# Mutating a nanobody against a flavin reductase

The surface this nanobody covers is a patch of helix and adjoining loop, where acidic side chains lie among aliphatic ones and a tyrosine. It belongs to an NAD(P)H-dependent FMN reductase from Flavobacteriaceae.

Target sequence: MLVFVGSNSSKSINKQLTKAVLKELDITHTFVDLKALDIPLFSEDLEREIKSPEGIVYLKEQIDSFEHIFITTNEHNQNLSAFLKNILDWLSRMELKFLENKKIFILSTSNGKRGALGANESLQKLVERFGCTVFESYAFSSFSENFDTENQQITNKDFLTTIQNKLNIILKS

Starting nanobody: QVQLQESGGGLVQAGGSLRLSCAVSGITFSKAALYWYRQAPGKQRELVAIILTNGFINYADSAKGRFTISRDNTKNTVYLQMDNLKPEDTAVYYCNALRRGVHYWGQGTQVTVSS

Folding the sequences together gives this model.
Amino acid sequence: MLVFVGSNSSKSINKQLTKAVLKELDITHTFVDLKALDIPLFSEDLEREIKSPEGIVYLKEQIDSFEHIFITTNEHNQNLSAFLKNILDWLSRMELKFLENKKIFILSTSNGKRGALGANESLQKLVERFGCTVFESYAFSSFSENFDTENQQITNKDFLTTIQNKLNIILKS
Amino acid sequence: QVQLQESGGGLVQAGGSLRLSCAVSGITFSKAALYWYRQAPGKQRELVAIILTNGFINYADSAKGRFTISRDNTKNTVYLQMDNLKPEDTAVYYCNALRRGVHYWGQGTQVTVSS
């Protein structure tokens, strides 16, 4: 399963949650650190100069090589971060339907009760626009109350079970 | 024009090591992303390792912990150090450079790992 986190923060709670899910559920995966790809802000001027950033070309090739994708998103202003949106914009310039035939799990979290649901729902619409017809989603509420940052593990076992069930649906599809 | 020349392949016993080199000319090497791919007979070509211009490195799961990609911008050369080789590592290894949205391929070098 291809895994990437839609946050550019070094202390990302989304990154912590993603890694804990993968470890606690023993999921075989390839992780791509999107921050480390150093993807420039999309502009048509830059596209004319370089066509696609090297990190976007690499990411597109990884997406093409995997059937199953796990995406975690954070939230700014009830929407995707500019960081993740920019990456998706670049990918869509290479191929509008770059998620066609992909099976996607969408996870979001915040310290609030909504678990970044606005960003989660926006990403759902975008993956559909990009050709994905098979996805599951979960908004992980109240991160600080349901995650042990010292031991890096999920403490709410009902939340973990829900994530496991949704991931099983994606991996079996 | 653009040329990629792999070297350092050959026959090695399981558990052994090889260092592949790829000399690149005809493009601005320091602005190119560099890849190692391999293809075993009857199989699809697979990514082994990547190094981007900003120093980002990633490996295929099968290579992680055993292989090391590096680059030397003063020699316009990318390397793949392969340690603890296994018979399943037997393949033709290809160097690849990405510049301005175009991939450039080497001719490949054979690596054969005997038991």

Residues are numbered sequentially along each chain, not by an antibody scheme. Every structure and binding effect here comes from computation, and none from measurement. Each round mutates the reference, the best design so far, and is compared with it.

## A32L

Binder A32, in CDR1, only grazes target E54. Which way does A32L shift affinity?

Neither way; affinity is likely unchanged. The leucine finds no lasting contact, so its extra bulk apparently goes unused. The starting design remains the reference.

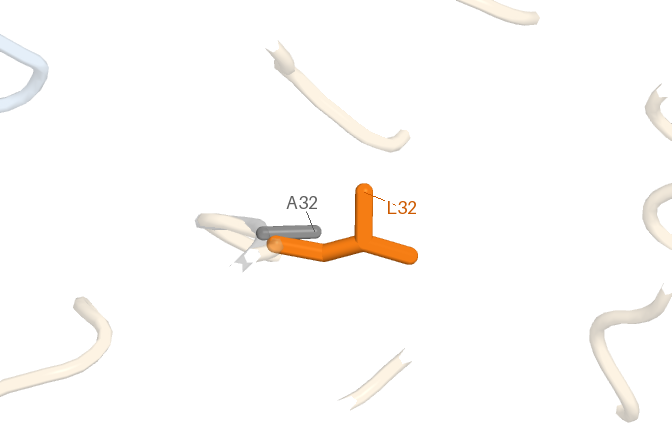
A32L, with no target residue near enough to draw; close-ups show the old side chain in gray, the new in orange and target residues in blue. Dashes in these pictures mark polar contacts in a single prediction; the text goes by what most predictions agree on, which may be fewer bonds.

## V102T

Binder V102, in CDR3, has no stable contact with the target. Is the V102T version a better binder?

No, the two are predicted to be on par, and we keep valine. Threonine adds a hydroxyl to a similar shape but finds no target partner either.

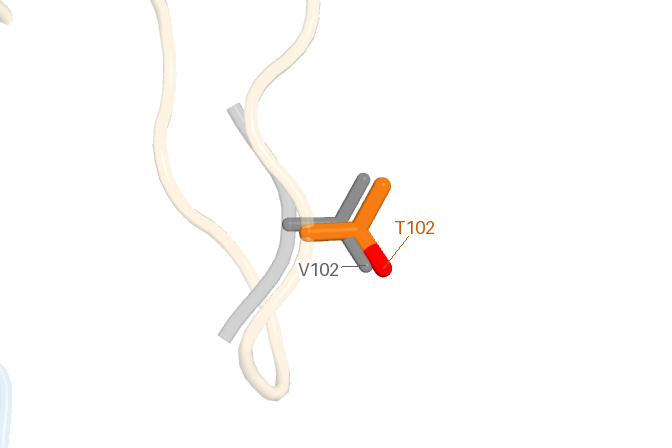
V102T, with no target residue within drawing range.

## A32S

Return to binder A32 and its glancing touch on target E54. How does A32S stack up against the reference?

Roughly level in the prediction, so alanine stays. Serine makes no steady contact, and binder R100 loses its hydrogen bond to the target's E49 backbone at no evident cost. Position 32 seems to contribute little.

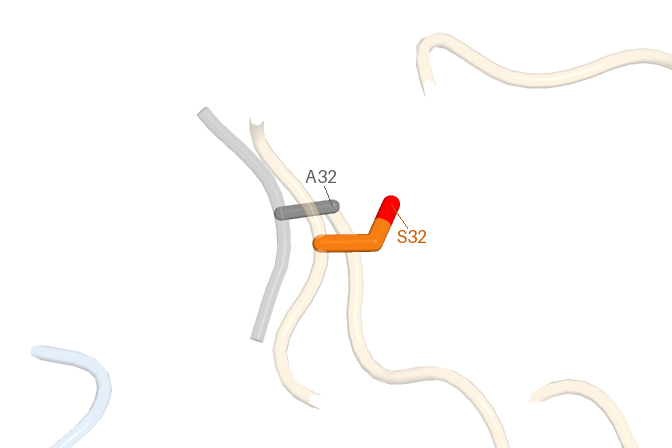
A32S, with no target residue close enough to show.

## N58L

Binder N58, in CDR2, hydrogen-bonds to target Y58. What does N58L do to binding?

It greatly weakens predicted binding and is dropped. The variant has no reliable placement on the target. Leucine is about the size of asparagine but lacks its amide, which suggests that the hydrogen bond matters.

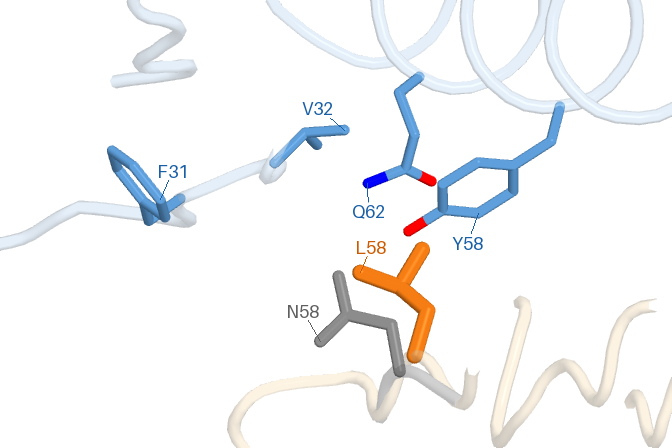
N58L laid onto the earlier pose, with target F31, V32, Y58 and Q62.

## T53V, F56W and L98F

In CDR2, binder T53 packs against target E54 and hydrogen-bonds to it through both backbone and side chain, while F56 rests on target A36, L37 and Y58. Binder L98, in CDR3, lies against target E54 and V57. Do T53V, F56W and L98F make a better, worse or equivalent binder?

A much worse one, by prediction, with no dependable pose, and we discard it. Losing the threonine hydroxyl could hurt, as could either larger side chain, but this round cannot separate them.

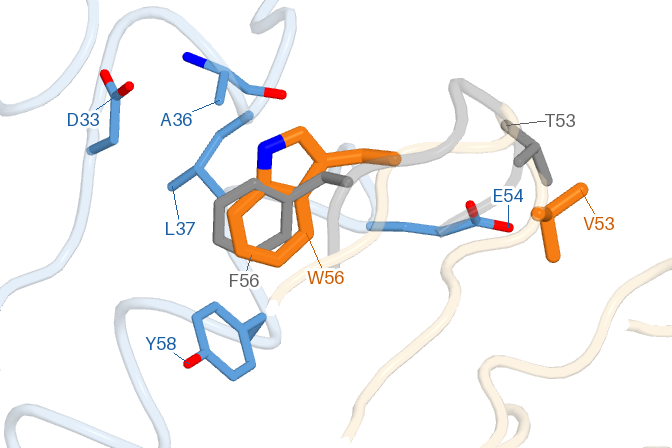
F56W and T53V, with target D33, A36, L37, E54 and Y58.

## L98I

Now take binder L98 alone, on target E54 and V57. Does L98I cost us anything?

Yes, a great deal of predicted binding, so leucine stays. The modelled complex is uncertain. Isoleucine has the same atoms but branches next to the backbone, so the trouble is probably shape.

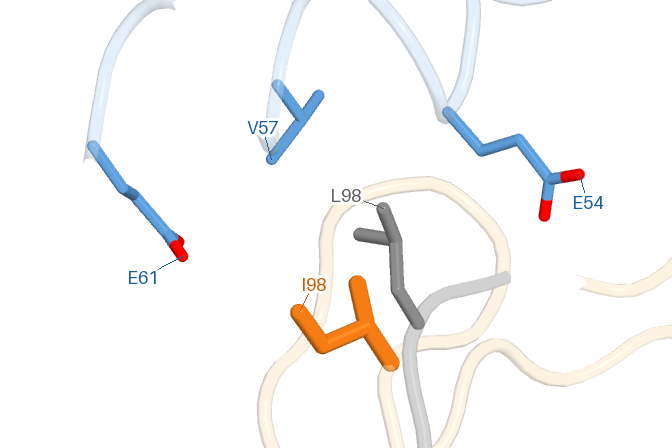
L98I, with target E54, V57 and E61.

## L52Y

Binder L52, in CDR2, packs against target E54. In which direction does L52Y move affinity?

Downward; affinity likely drops steeply, and the mutation is rejected. No convincing pose emerges. Leucine may fit closely against the glutamate's carbon stem in a way that a long, flat ring cannot.

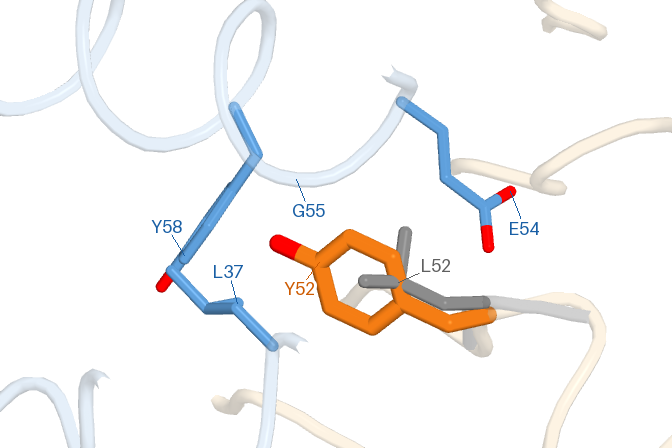
L52Y laid onto the earlier pose, with target L37, E54, G55 and Y58.

## T53K, R100G and H103K

Binder T53 grips target E54. In the binder's CDR3, R100 hydrogen-bonds to the backbone of target E49, and H103 to target E61. Do T53K, R100G and H103K give us a better binder?

No, it is predicted to be poorer, and the reference stands. Its placement is unresolved. Lysines might seem natural partners for glutamates, but three hydrogen-bonding side chains are replaced at once, and none can be singled out.

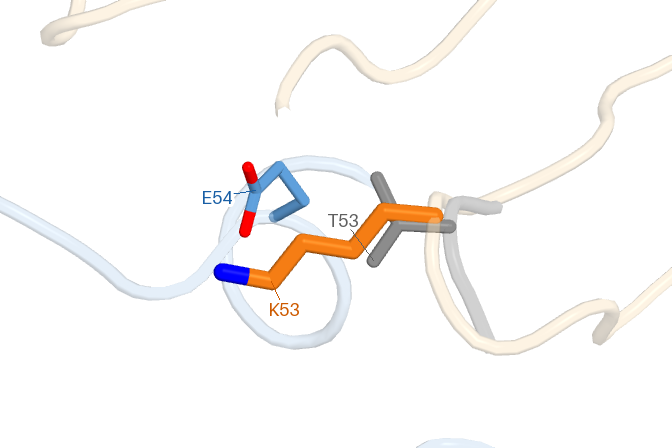
T53K, with target E54.

## A33R

Binder A33, in CDR1, sits against target E54. How does A33R compare with the reference?

Far behind it on predicted binding, so we keep alanine. The variant settles into no trustworthy pose. Opposite charges attract, but a spot filled by a methyl group probably has no room for arginine.

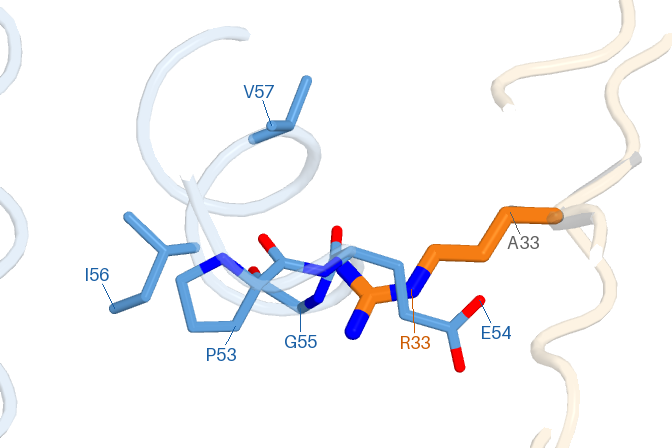
A33R laid onto the earlier pose, with target P53, E54, G55, I56 and V57.

## L98M

Binder L98 still packs on target E54 and V57. What does L98M do to binding?

It strengthens predicted binding, and this becomes the reference. Methionine keeps both partners. Elsewhere, binder N58 gains a hydrogen bond to the target's F31 backbone, and binder R100 loses its bond to target E49. An unbranched, flexible chain may settle better here than leucine or isoleucine.

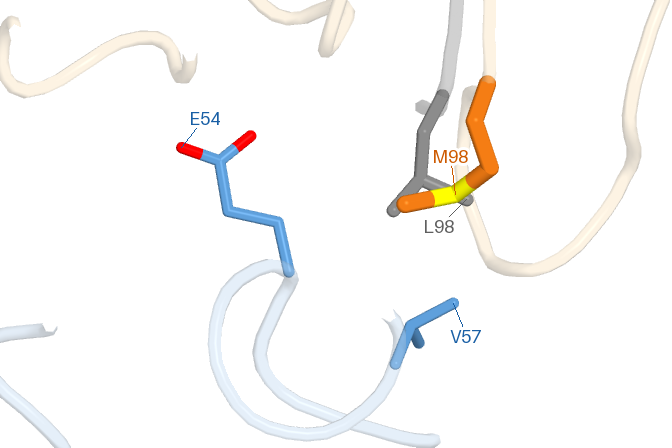
L98M, with target E54 and V57.

## L52Y with M98 in place

Binder L52 lies against target E54, now alongside M98. Is L52Y better, worse or equivalent in this setting?

Far worse, the prediction says, and leucine stays. Again there is no credible pose. The same result in two backgrounds points to a poor local fit for tyrosine.

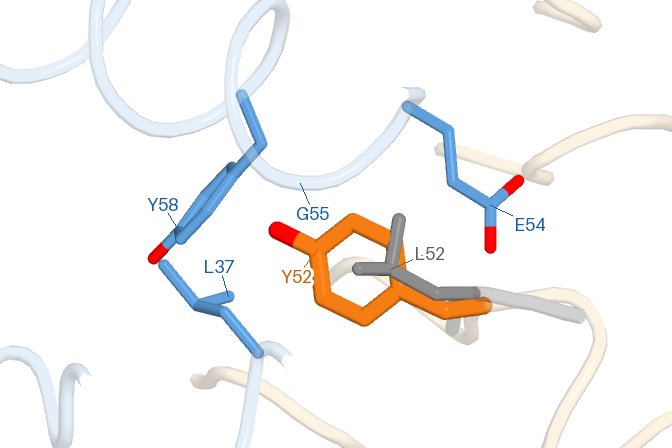
L52Y overlaid on the earlier pose, with target L37, E54, G55 and Y58.

## F56Y

Binder F56 covers target A36, L37 and Y58. Does F56Y cost us any binding?

No, it is predicted to gain, and we carry it forward. The ring keeps all three partners, and tyrosine adds a hydrogen bond to the target's D33 backbone. That bond, or simply fuller coverage of the patch, may explain the improvement.

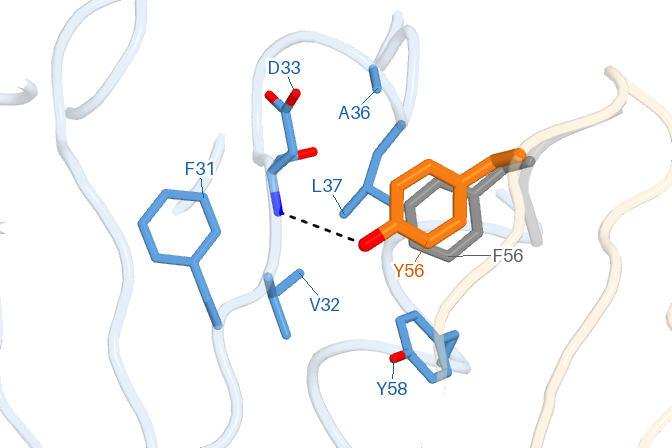
F56Y, with target F31, V32, D33, A36, L37 and Y58.

## N54S, Y56F and M98R

Binder N54, in CDR2, hydrogen-bonds to the target's A36 backbone. Binder Y56 bonds to target D33 and covers A36, L37 and Y58, while binder M98 meets target E54 and V57. Where do N54S, Y56F and M98R send affinity?

Downward; it likely falls a long way, and the reference holds. No pose can be trusted. Y56F undoes a favorable step, serine shortens a hydrogen-bonding side chain, and arginine brings charge beside a valine. Any of these could contribute.

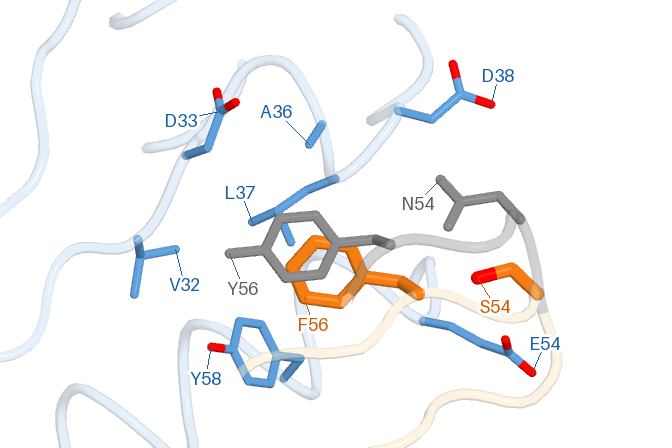
Y56F and N54S, with target V32, D33, A36, L37, D38, E54 and Y58.

## T53K, Y56F and H103K

The binder's T53, Y56 and H103 hydrogen-bond to the target's E54, D33 and E61, respectively. Is a version with T53K, Y56F and H103K the better binder?

No, it is predicted to be much poorer, and we set it aside. Binder K53 hardly reaches target E54, and F56 keeps its packing but loses the bond to target D33. Binder K103 forms a salt bridge with target E61, and binder R100 regains its bond to target E49. The losses seem to outweigh these gains, though we cannot apportion the damage.

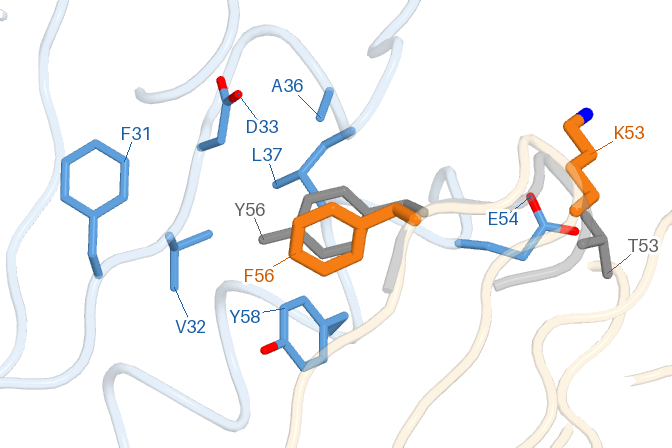
Y56F and T53K, with target F31, V32, D33, A36, L37, E54 and Y58.

## N54H, R99L and G101R

Binder N54 bonds to the target's A36 backbone. In the binder's CDR3, R99 has no regular target partner and G101 just brushes target V57. How do N54H, R99L and G101R stack up against the reference?

Ahead of it in the prediction, and all three are carried forward. Binder H54 trades the hydrogen bond for packing on target L37 and D38. L99 finds no steady contact, but R101 reaches target K51, S52 and M94.

Binder R100 recovers its bond to target E49 and packs on target K51, despite their like charges. Binder A33 loses its packing and backbone hydrogen bond with target E54, and binder Y56 its bond to target D33. Broader coverage may be the benefit, but no single mutation can take the credit.

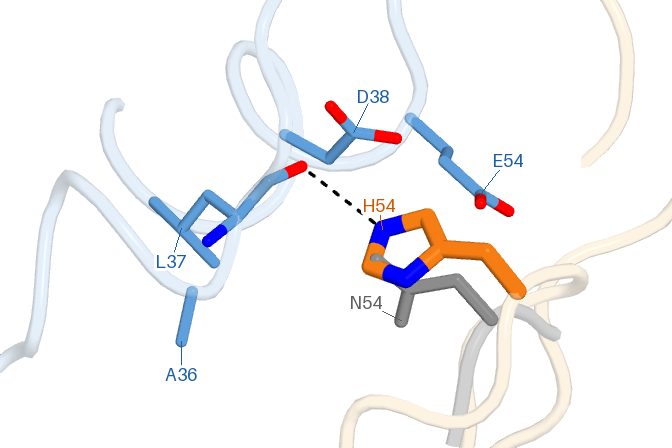
N54H, with target A36, L37, D38 and E54.

## Y56W

Binder Y56 now touches target A36, L37 and Y58 by packing alone. What does Y56W do to binding?

It strengthens predicted binding and gives us a new reference. Tryptophan has the same partners, and its larger ring probably covers them more fully. It also appeared in the unfavorable set with T53V and L98F, which casts suspicion on those two, although the background differed.

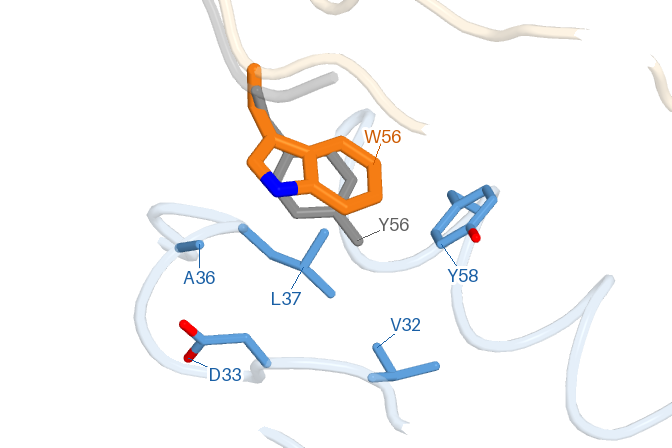
Y56W, with target V32, D33, A36, L37 and Y58.

## I50S, L52I and T53V

In CDR2, binder I50 leans on target Y58, L52 packs on target E54, and T53 both packs on and bonds to that glutamate. Do I50S, L52I and T53V yield a better, worse or equivalent binder?

A far worse one is predicted, with no secure pose, and we keep none of them. The set shrinks one nonpolar contact, reshapes another and removes a hydroxyl. Their separate effects are unknown.

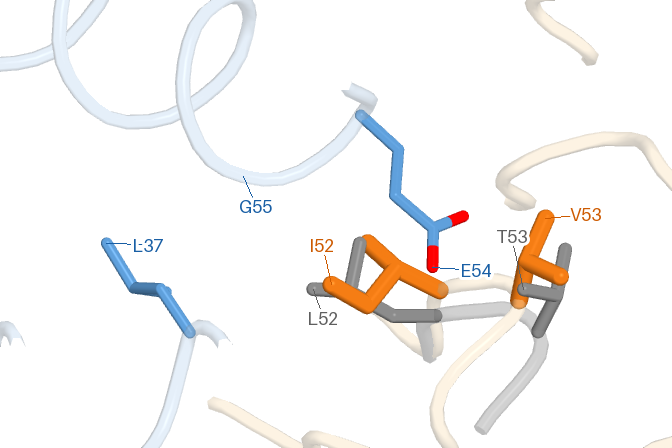
L52I and T53V laid onto the earlier pose, with target L37, E54 and G55.

## L52S

Consider binder L52 alone, against target E54. Does L52S cost us anything?

Yes, much of the predicted binding is lost, so leucine remains. The variant cannot be placed with confidence. Serine probably leaves a gap where tyrosine would crowd, which suggests a need for a medium-sized nonpolar side chain.

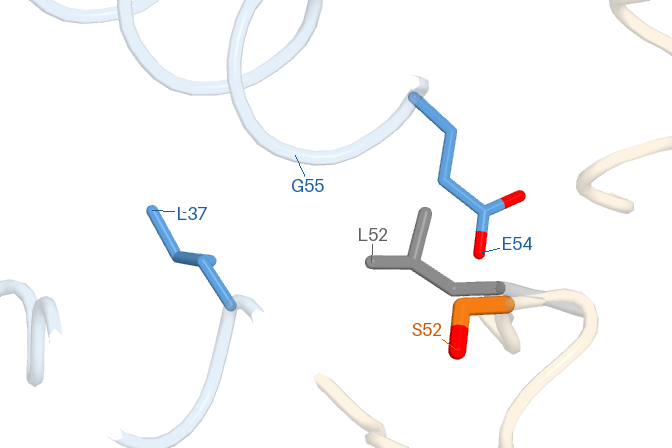
L52S, with target L37, E54 and G55.

## What this target wants

The best design carries N54H, F56W, L98M, R99L and G101R. It is predicted to bind far better than the starting nanobody, with a confidently modelled interface.

Final nanobody: QVQLQESGGGLVQAGGSLRLSCAVSGITFSKAALYWYRQAPGKQRELVAIILTHGWINYADSAKGRFTISRDNTKNTVYLQMDNLKPEDTAVYYCNAMLRRVHYWGQGTQVTVSS

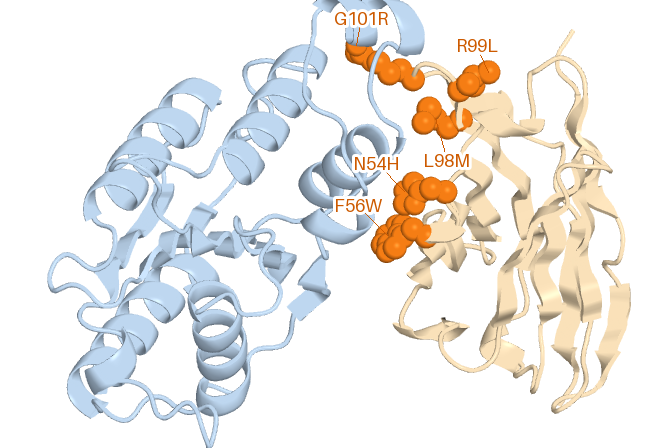
The final complex, with the target in pale blue, the binder in pale orange and the side chains that differ from the start as orange spheres.

Around target E54, the predictions favor a close fit: leucine at binder position 52, flexible methionine at 98, which also meets target V57, and hydrogen-bonding threonine at 53, though that residue was never mutated alone. Over target A36, L37 and Y58, they favor a large aromatic at binder 56, with tryptophan the best tried. Binder I50 also packs on target Y58, and binder 58 appears to need a polar group to bond with it.

Binder Y35 and H103 hydrogen-bond to target E61. In the final model, binder H54 rests on target D38, and R101 on target K51, S52 and M94. Binder R100 bonds to the backbone of target R48 and E49 and packs on target I50 and K51. The individual worth of these contacts is untested.

The substitutions tried at binder 32 and 102 make little difference. The predictions argue against arginine at 33, tyrosine or serine at 52, leucine at 58 and isoleucine at 98. Nor do they reward positive charge placed against target E54: that glutamate seems to call for snug packing and well-placed hydrogen bonds.